# Editing a minibinder against pyridoxamine 5'-phosphate oxidase

The target is pyridoxamine 5'-phosphate oxidase from Eubacteriales.

Target sequence: MDEKNREVEAILEERFGKDTLIALATAQGGIPYVRNVNAYYEGGAFYIITDARSNKMKHIGENPLIAIAGEWFTAQGRGENLGFFGKEENDWIAQKLTAVFKAWLGNGHVNLADENTVILRVRLTHGVLFSHGARYEF

Starting binder: GEEEDFSEESRQEFEEFEEMAEAMQEQMAELAEEEKGTDSPEEKKELISLIEAIEALMANQYEQFARKNPDFALLMQ

The two are predicted to dock like this:
């Protein structure tokens, strides 16, 4: 990995390796939809706790290609439904997301034991990041 | 005009926002070239949908920027 790729990863982790709102765009039937989601970045992907029955999850199920924008950042990615938040295979990320999103997960608005509460992973495939007057493409 | 009396900080933020919007336009153009070079009808549909999603995302980002920077709202119309 060259110096520029390490620099991009460091910026993404600093900026988005916490509870961050990003705009997430999906499309269905030729119609695009955009919403803000609370997201956590780690290792080339954003992780979101969401409802399996939501419009975004229906759209991703038909076409997994996603566009994302955040603070001085835009990217394309592929969405994956990792399944129920509480299933054993998800323990490694669920623990992190519980800590990262603690400010609102305890408010009763999300039931982590509900089988429809799932983890959406968006693996980034291409993006542009602006930091300190420099443009980074990855 | 009077809208041009924005602070230097506000003008710099708008210029940086425009650079991000240009990057989105470049991404759409690159995807359009990829779509033309792809033979799979399924891949073509996915690429077209992604281009549409980026276009909607760009519009959404302009709207959010205007909400945060009301002095610029008229310039962005």

Every structure and binding outcome here is a computer prediction, not a measurement.

## Trial 1: A56Y

Q: Ala56, in the binder's second helix, rests against target Pro32. What does tyrosine do here?

A: Predicted binding is much weaker than for the starting design, and no reliable pose emerges. The ring probably needs more room than Pro32 leaves.

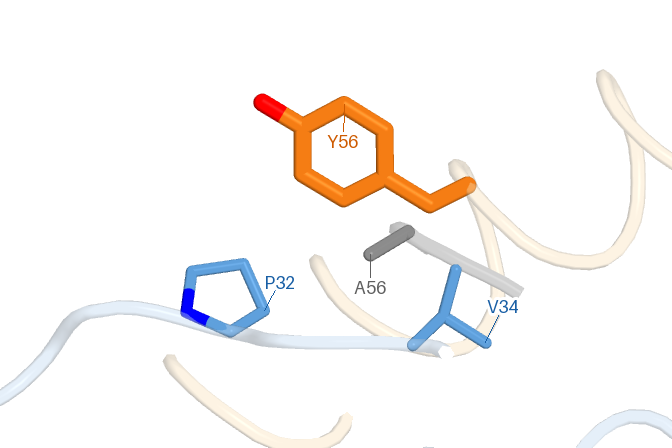
A56Y near target Pro32 and Val34, with the old side chain gray, the new one orange and target residues blue. Throughout, dashed lines are the polar contacts of just the one model drawn; the description keeps to bonds found in a majority of the models.

## Trial 2: L57V

Q: Binder Leu57, in the second helix, contacts target Ala23, Ala25, Ala67, Ile68 and Ala69. How does valine compare?

A: It underperforms badly in silico, with no dependable placement. Valine may be too short to reach this alanine-rich strand surface, and it favors helices less.

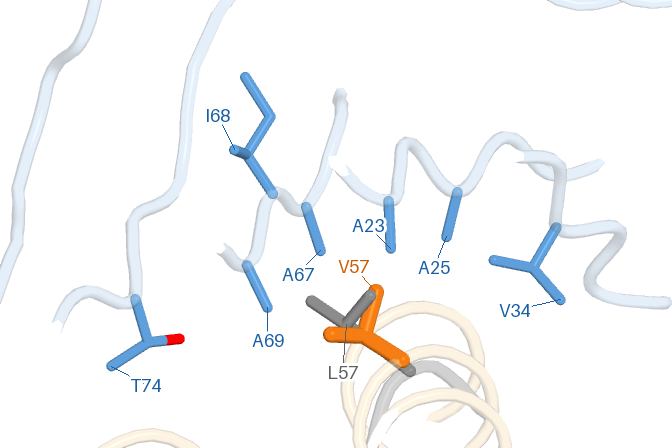
L57V with target Ala23, Ala25, Ala67, Ile68 and Ala69 among the residues drawn.

## Trial 3: Q64M

Q: Further along that helix, binder Gln64 hydrogen-bonds to target Asn36. What follows from a change to methionine?

A: Predicted affinity is far lower, and the pose becomes uncertain. Methionine cannot reproduce the amide's hydrogen bond, a likely cause.

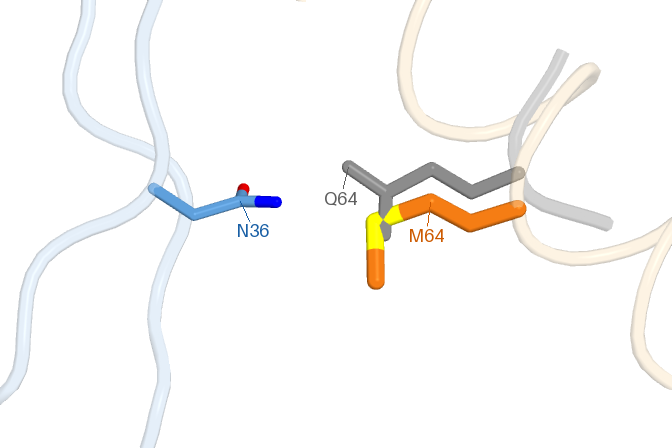
Q64M beside target Asn36.

## Trial 4: E26Y

Q: Glu26, in the binder's first helix, forms a salt bridge with target Arg135. How does tyrosine fare?

A: Predicted binding is much weaker, with no trustworthy pose. A neutral ring gives up the charge pairing that probably helps anchor this helix.

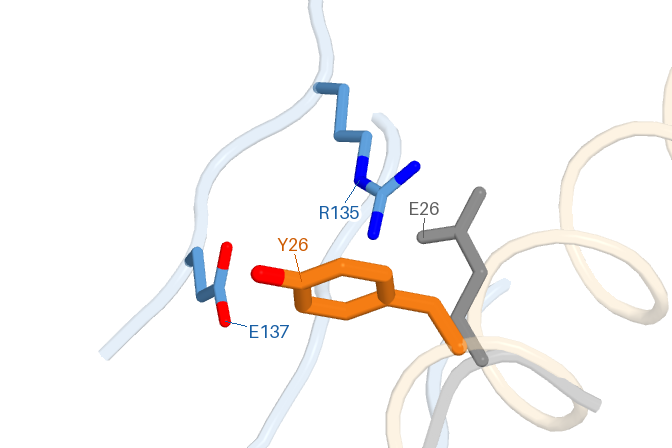
E26Y, laid onto the earlier design's pose, near target Arg135 and Glu137.

## Trial 5: E13R

Q: Binder Glu13, in the first helix, lies against target loop residue Trp72. What happens when arginine reverses its charge?

A: The variant underperforms in silico. Arg13 only grazes Trp72, and binder Leu50 loses contact with target Gln76. Arginine can stack on tryptophan, but here it seems to loosen the fit.

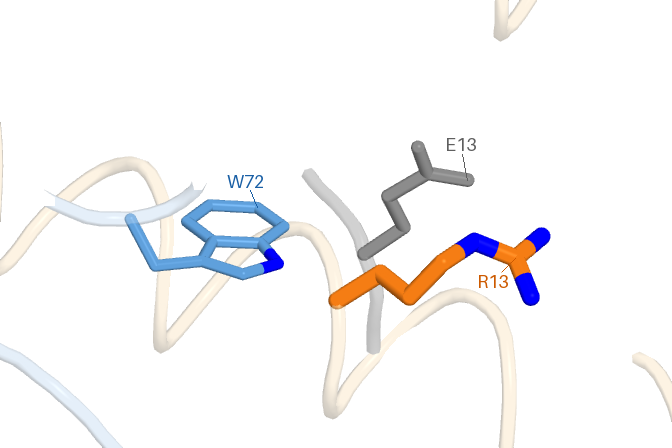
E13R beside target Trp72.

## Trial 6: M24L

Q: Binder Met24, in the first helix, meets target Thr74. What is the effect of leucine?

A: Predicted affinity is far lower, and the binder has no reliable placement. Both residues are hydrophobic, so methionine's flexible, unbranched shape may be what matters.

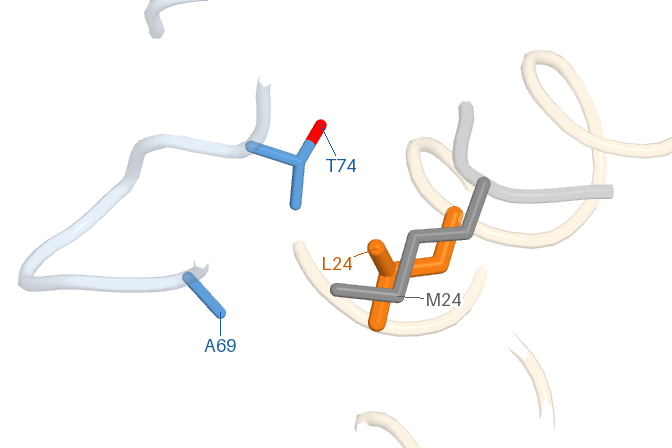
M24L near target Ala69 and Thr74.

## Trial 7: Q27E

Q: One turn on, binder Gln27 brushes target Thr74, Ala75, Gln76, His126, Gly127 and Val128. How does glutamate compare?

A: It underperforms by a wide margin in silico, leaving the pose unresolved. The edit removes a hydrogen-bond donor and adds negative charge near target Glu137, and either could be responsible.

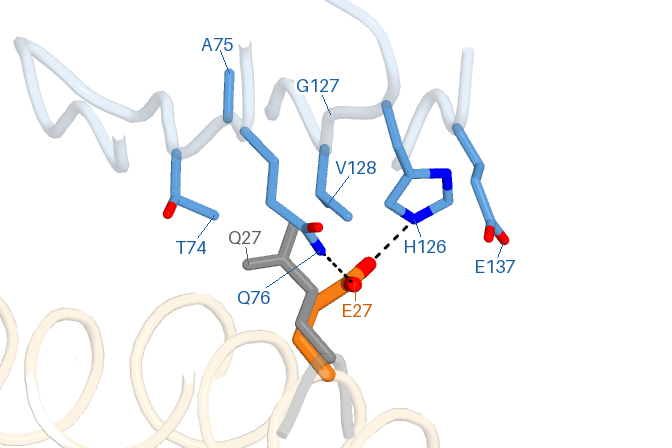
Q27E with target Thr74, Gln76, His126, Val128 and Glu137 among the residues drawn.

## Trial 8: E52K

Q: Binder Glu52, in the second helix, lightly touches target Gly30, Ile31 and Pro32. What does lysine do?

A: Predicted binding is stronger, and E52K enters the working design. Lys52 settles against Pro32, probably through its long hydrocarbon stem. Making a very acidic binder less negative may also help.

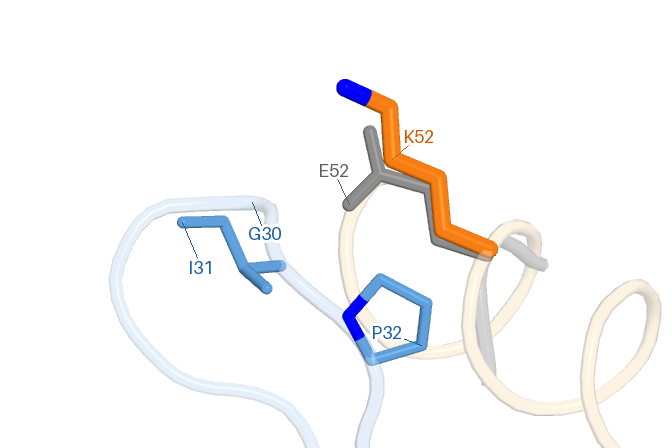
E52K beside target Gly30, Ile31 and Pro32.

## Trial 9: L50M

Q: In the working design, second-helix Leu50 contacts target Leu65, Ile66 and Gln76. How does methionine fare?

A: Predicted affinity is much lower. Met50 keeps all three partners and adds target Ala67, so the contacts do not explain the loss. Leucine's branched shape may simply fit better.

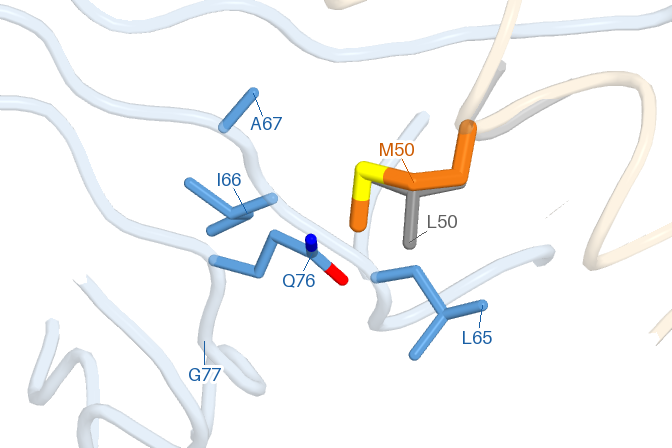
L50M near target Leu65, Ile66, Ala67, Gln76 and Gly77.

## Trial 10: K68I

Q: Binder Lys68, in the second helix, has no lasting contact with the target. What comes of isoleucine here?

A: Predicted binding is far weaker. Ile68 makes no consistent contact either, leaving the cause unclear. Lost positive charge or a less stable helix might contribute.

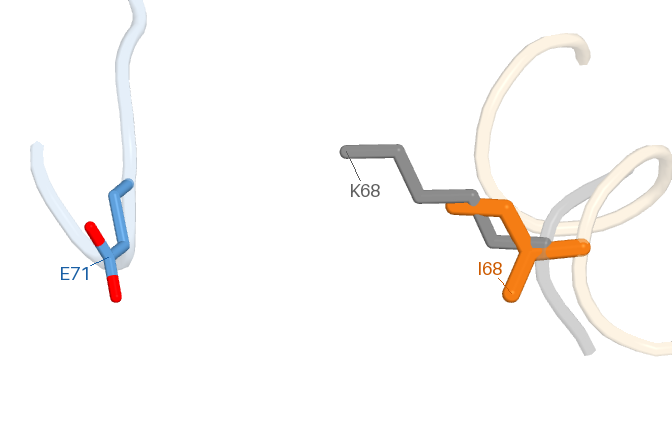
K68I with target Glu71.

## Trial 11: M24T

Q: Binder Met24 still sits against target Thr74. What if it becomes the smaller, polar threonine?

A: The variant underperforms heavily in silico and finds no dependable pose. Threonine, like leucine, is branched and shorter than methionine, which suggests that this position needs reach and flexibility.

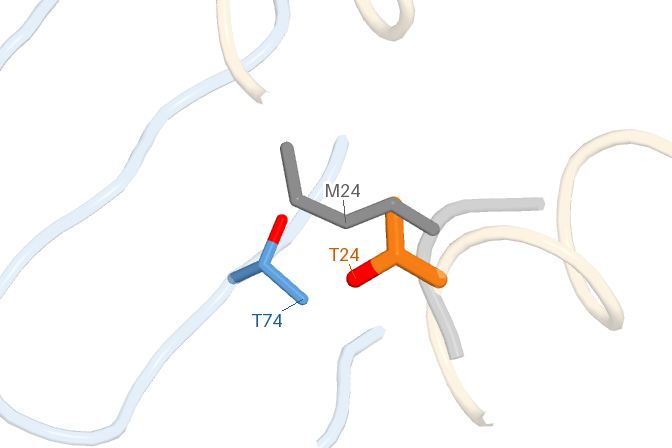
M24T beside target Thr74.

## Trial 12: A53L

Q: Binder Ala53, in the second helix, contacts target Ala25. What does the larger leucine do?

A: Predicted affinity is much higher, and A53L joins E52K in the working design. Leu53 reaches target Ala25, Thr26, Ala27, Leu65 and Ile66, apparently filling a hydrophobic space that alanine leaves open.

The rest of the interface shifts too. Binder Glu15 and Glu19 now lie against target Trp72, and binder Glu16 hydrogen-bonds to its backbone. Meanwhile, binder Phe17, Lys52 and Leu57 lose their contacts with target Trp72, Pro32 and Ala25, respectively.

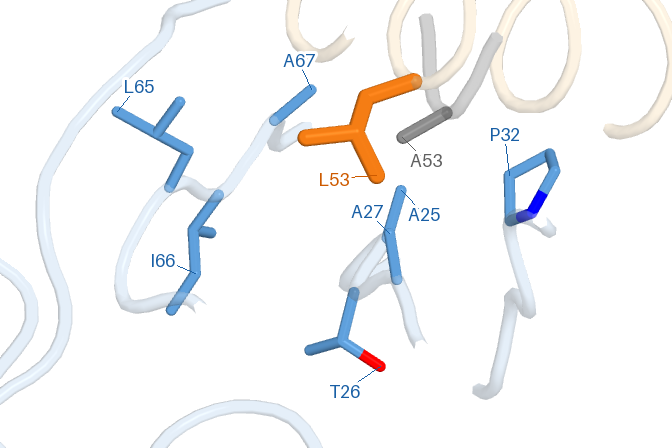
A53L amid target Ala25, Thr26, Ala27, Pro32, Leu65, Ile66 and Ala67.

## Trial 13: L53F

Q: Binder Leu53 now touches target Ala25, Thr26, Ala27, Leu65 and Ile66. How does phenylalanine compare?

A: Predicted binding is far weaker than for the working design, with no credible pose. A space that alanine underfills and leucine suits is probably too tight for a rigid ring.

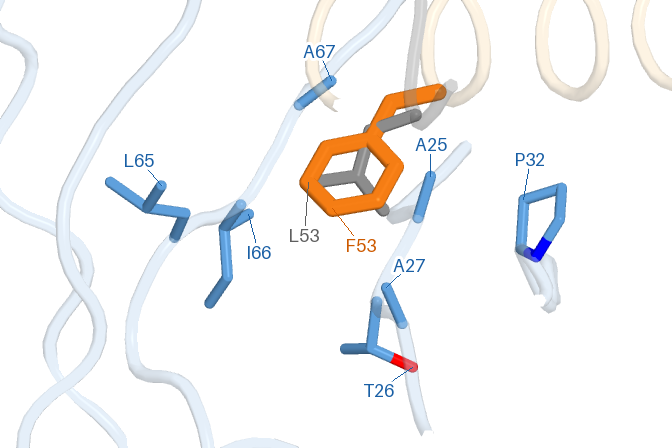
L53F amid target Ala25, Thr26, Ala27, Pro32, Leu65, Ile66 and Ala67.

## Trial 14: Q61T

Q: Binder Gln61, in the second helix, rests on target Ala69. What is the effect of threonine?

A: Predicted affinity is about the same, and Gln61 stays. Thr61 only skims Ala69, so close contact there seems to add little.

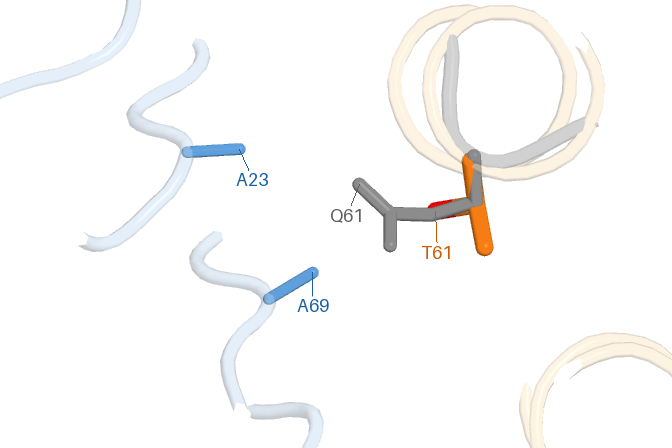
Q61T near target Ala23 and Ala69.

## Trial 15: Q12E

Q: Binder Gln12, in the first helix, makes glancing contact with target Trp72. What does glutamate do?

A: The variant matches the working design fairly closely in silico and is not kept. Glu12 touches Trp72 just as faintly, suggesting that this peripheral position tolerates a charge.

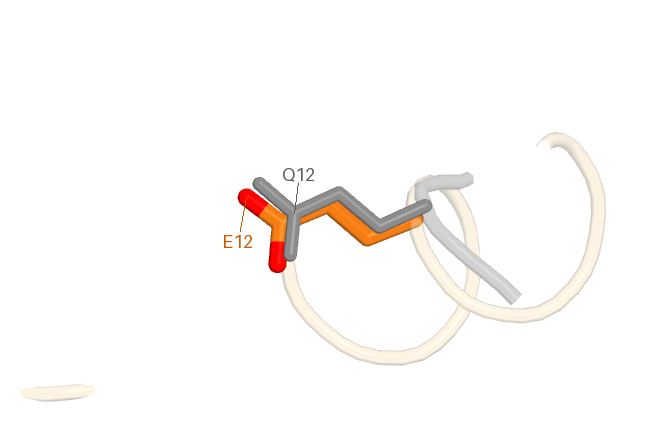
Q12E, with no target residue close enough to be drawn.

## Trial 16: E19G

Q: Binder Glu19, in the first helix, contacts target Trp72 and Phe130. What happens when glycine removes the side chain?

A: Predicted binding is essentially unchanged, so Glu19 remains. Gly19 keeps only a faint touch on Phe130, while binder Gln27 gains contact with target Gln76. That gain may offset the loss, or Glu19 may contribute little.

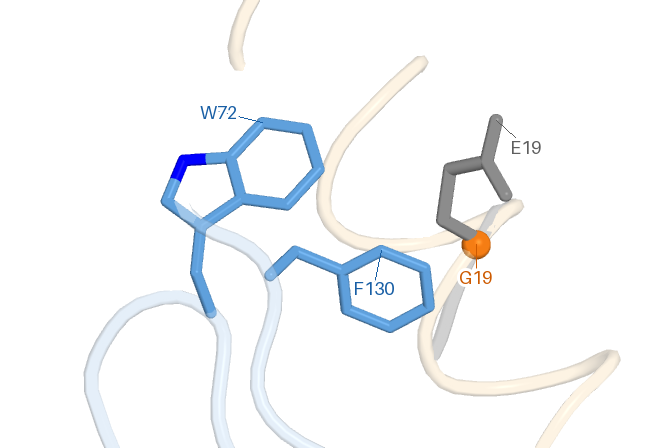
E19G near target Trp72 and Phe130.

## Trial 17: E46S

Q: Binder Glu46, in the second helix, lies against target Leu65. How does serine fare?

A: Predicted affinity is lower, and the edit is dropped. Ser46 hardly reaches Leu65. Glutamate's longer chain probably covers that leucine, and its charge may suit the nearby target Arg78.

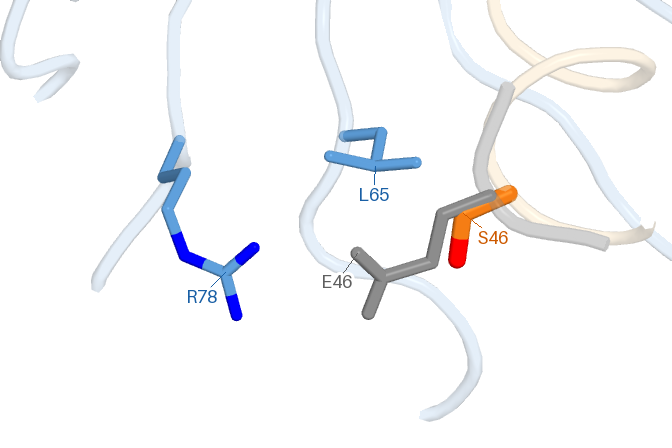
E46S near target Leu65 and Arg78.

## The resulting design

The best design carries E52K and A53L. It far outperforms the starting binder in silico, and its interface is predicted with confidence.

Final binder: GEEEDFSEESRQEFEEFEEMAEAMQEQMAELAEEEKGTDSPEEKKELISLIKLIEALMANQYEQFARKNPDFALLMQ

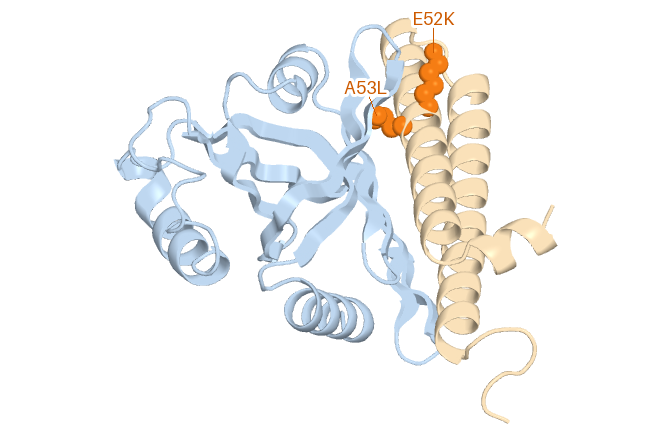
The whole final complex, with the target pale blue, the binder pale orange and the side chains that differ from the start as orange spheres.

## What this target wants from a binder

The predictions favor closely fitted aliphatic side chains on the binder's second helix, facing the target's strands. Leucine is preferred at binder position 50 against target Leu65 and Gln76, at 53 against Ala25 to Ala27, Leu65 and Ile66, and at 57 against Ala23 and Ala67 to Ala69. Binder position 56 appears to need a small residue beside target Pro32. Along the same helix, the predictions prefer glutamate to serine at 46 and lysine to glutamate at 52.

On the first helix, they favor flexible Met24 against target Thr74, acidic Glu26 paired with target Arg135, and neutral Gln27, which hydrogen-bonds to target His126 and Glu137 in the final model. Binder Glu15, Glu16 and Met20 cover target Trp72, while positions 12, 19 and 61 tolerate the one substitution tried at each.

The predictions disfavor aromatic rings at binder positions 26, 53 and 56, shorter branched side chains at 24 and 57, methionine at 50, arginine at 13 and negative charge at 27. They also argue against hydrophobic replacements for binder Gln64 and Lys68, although neither is a main contact in the final model.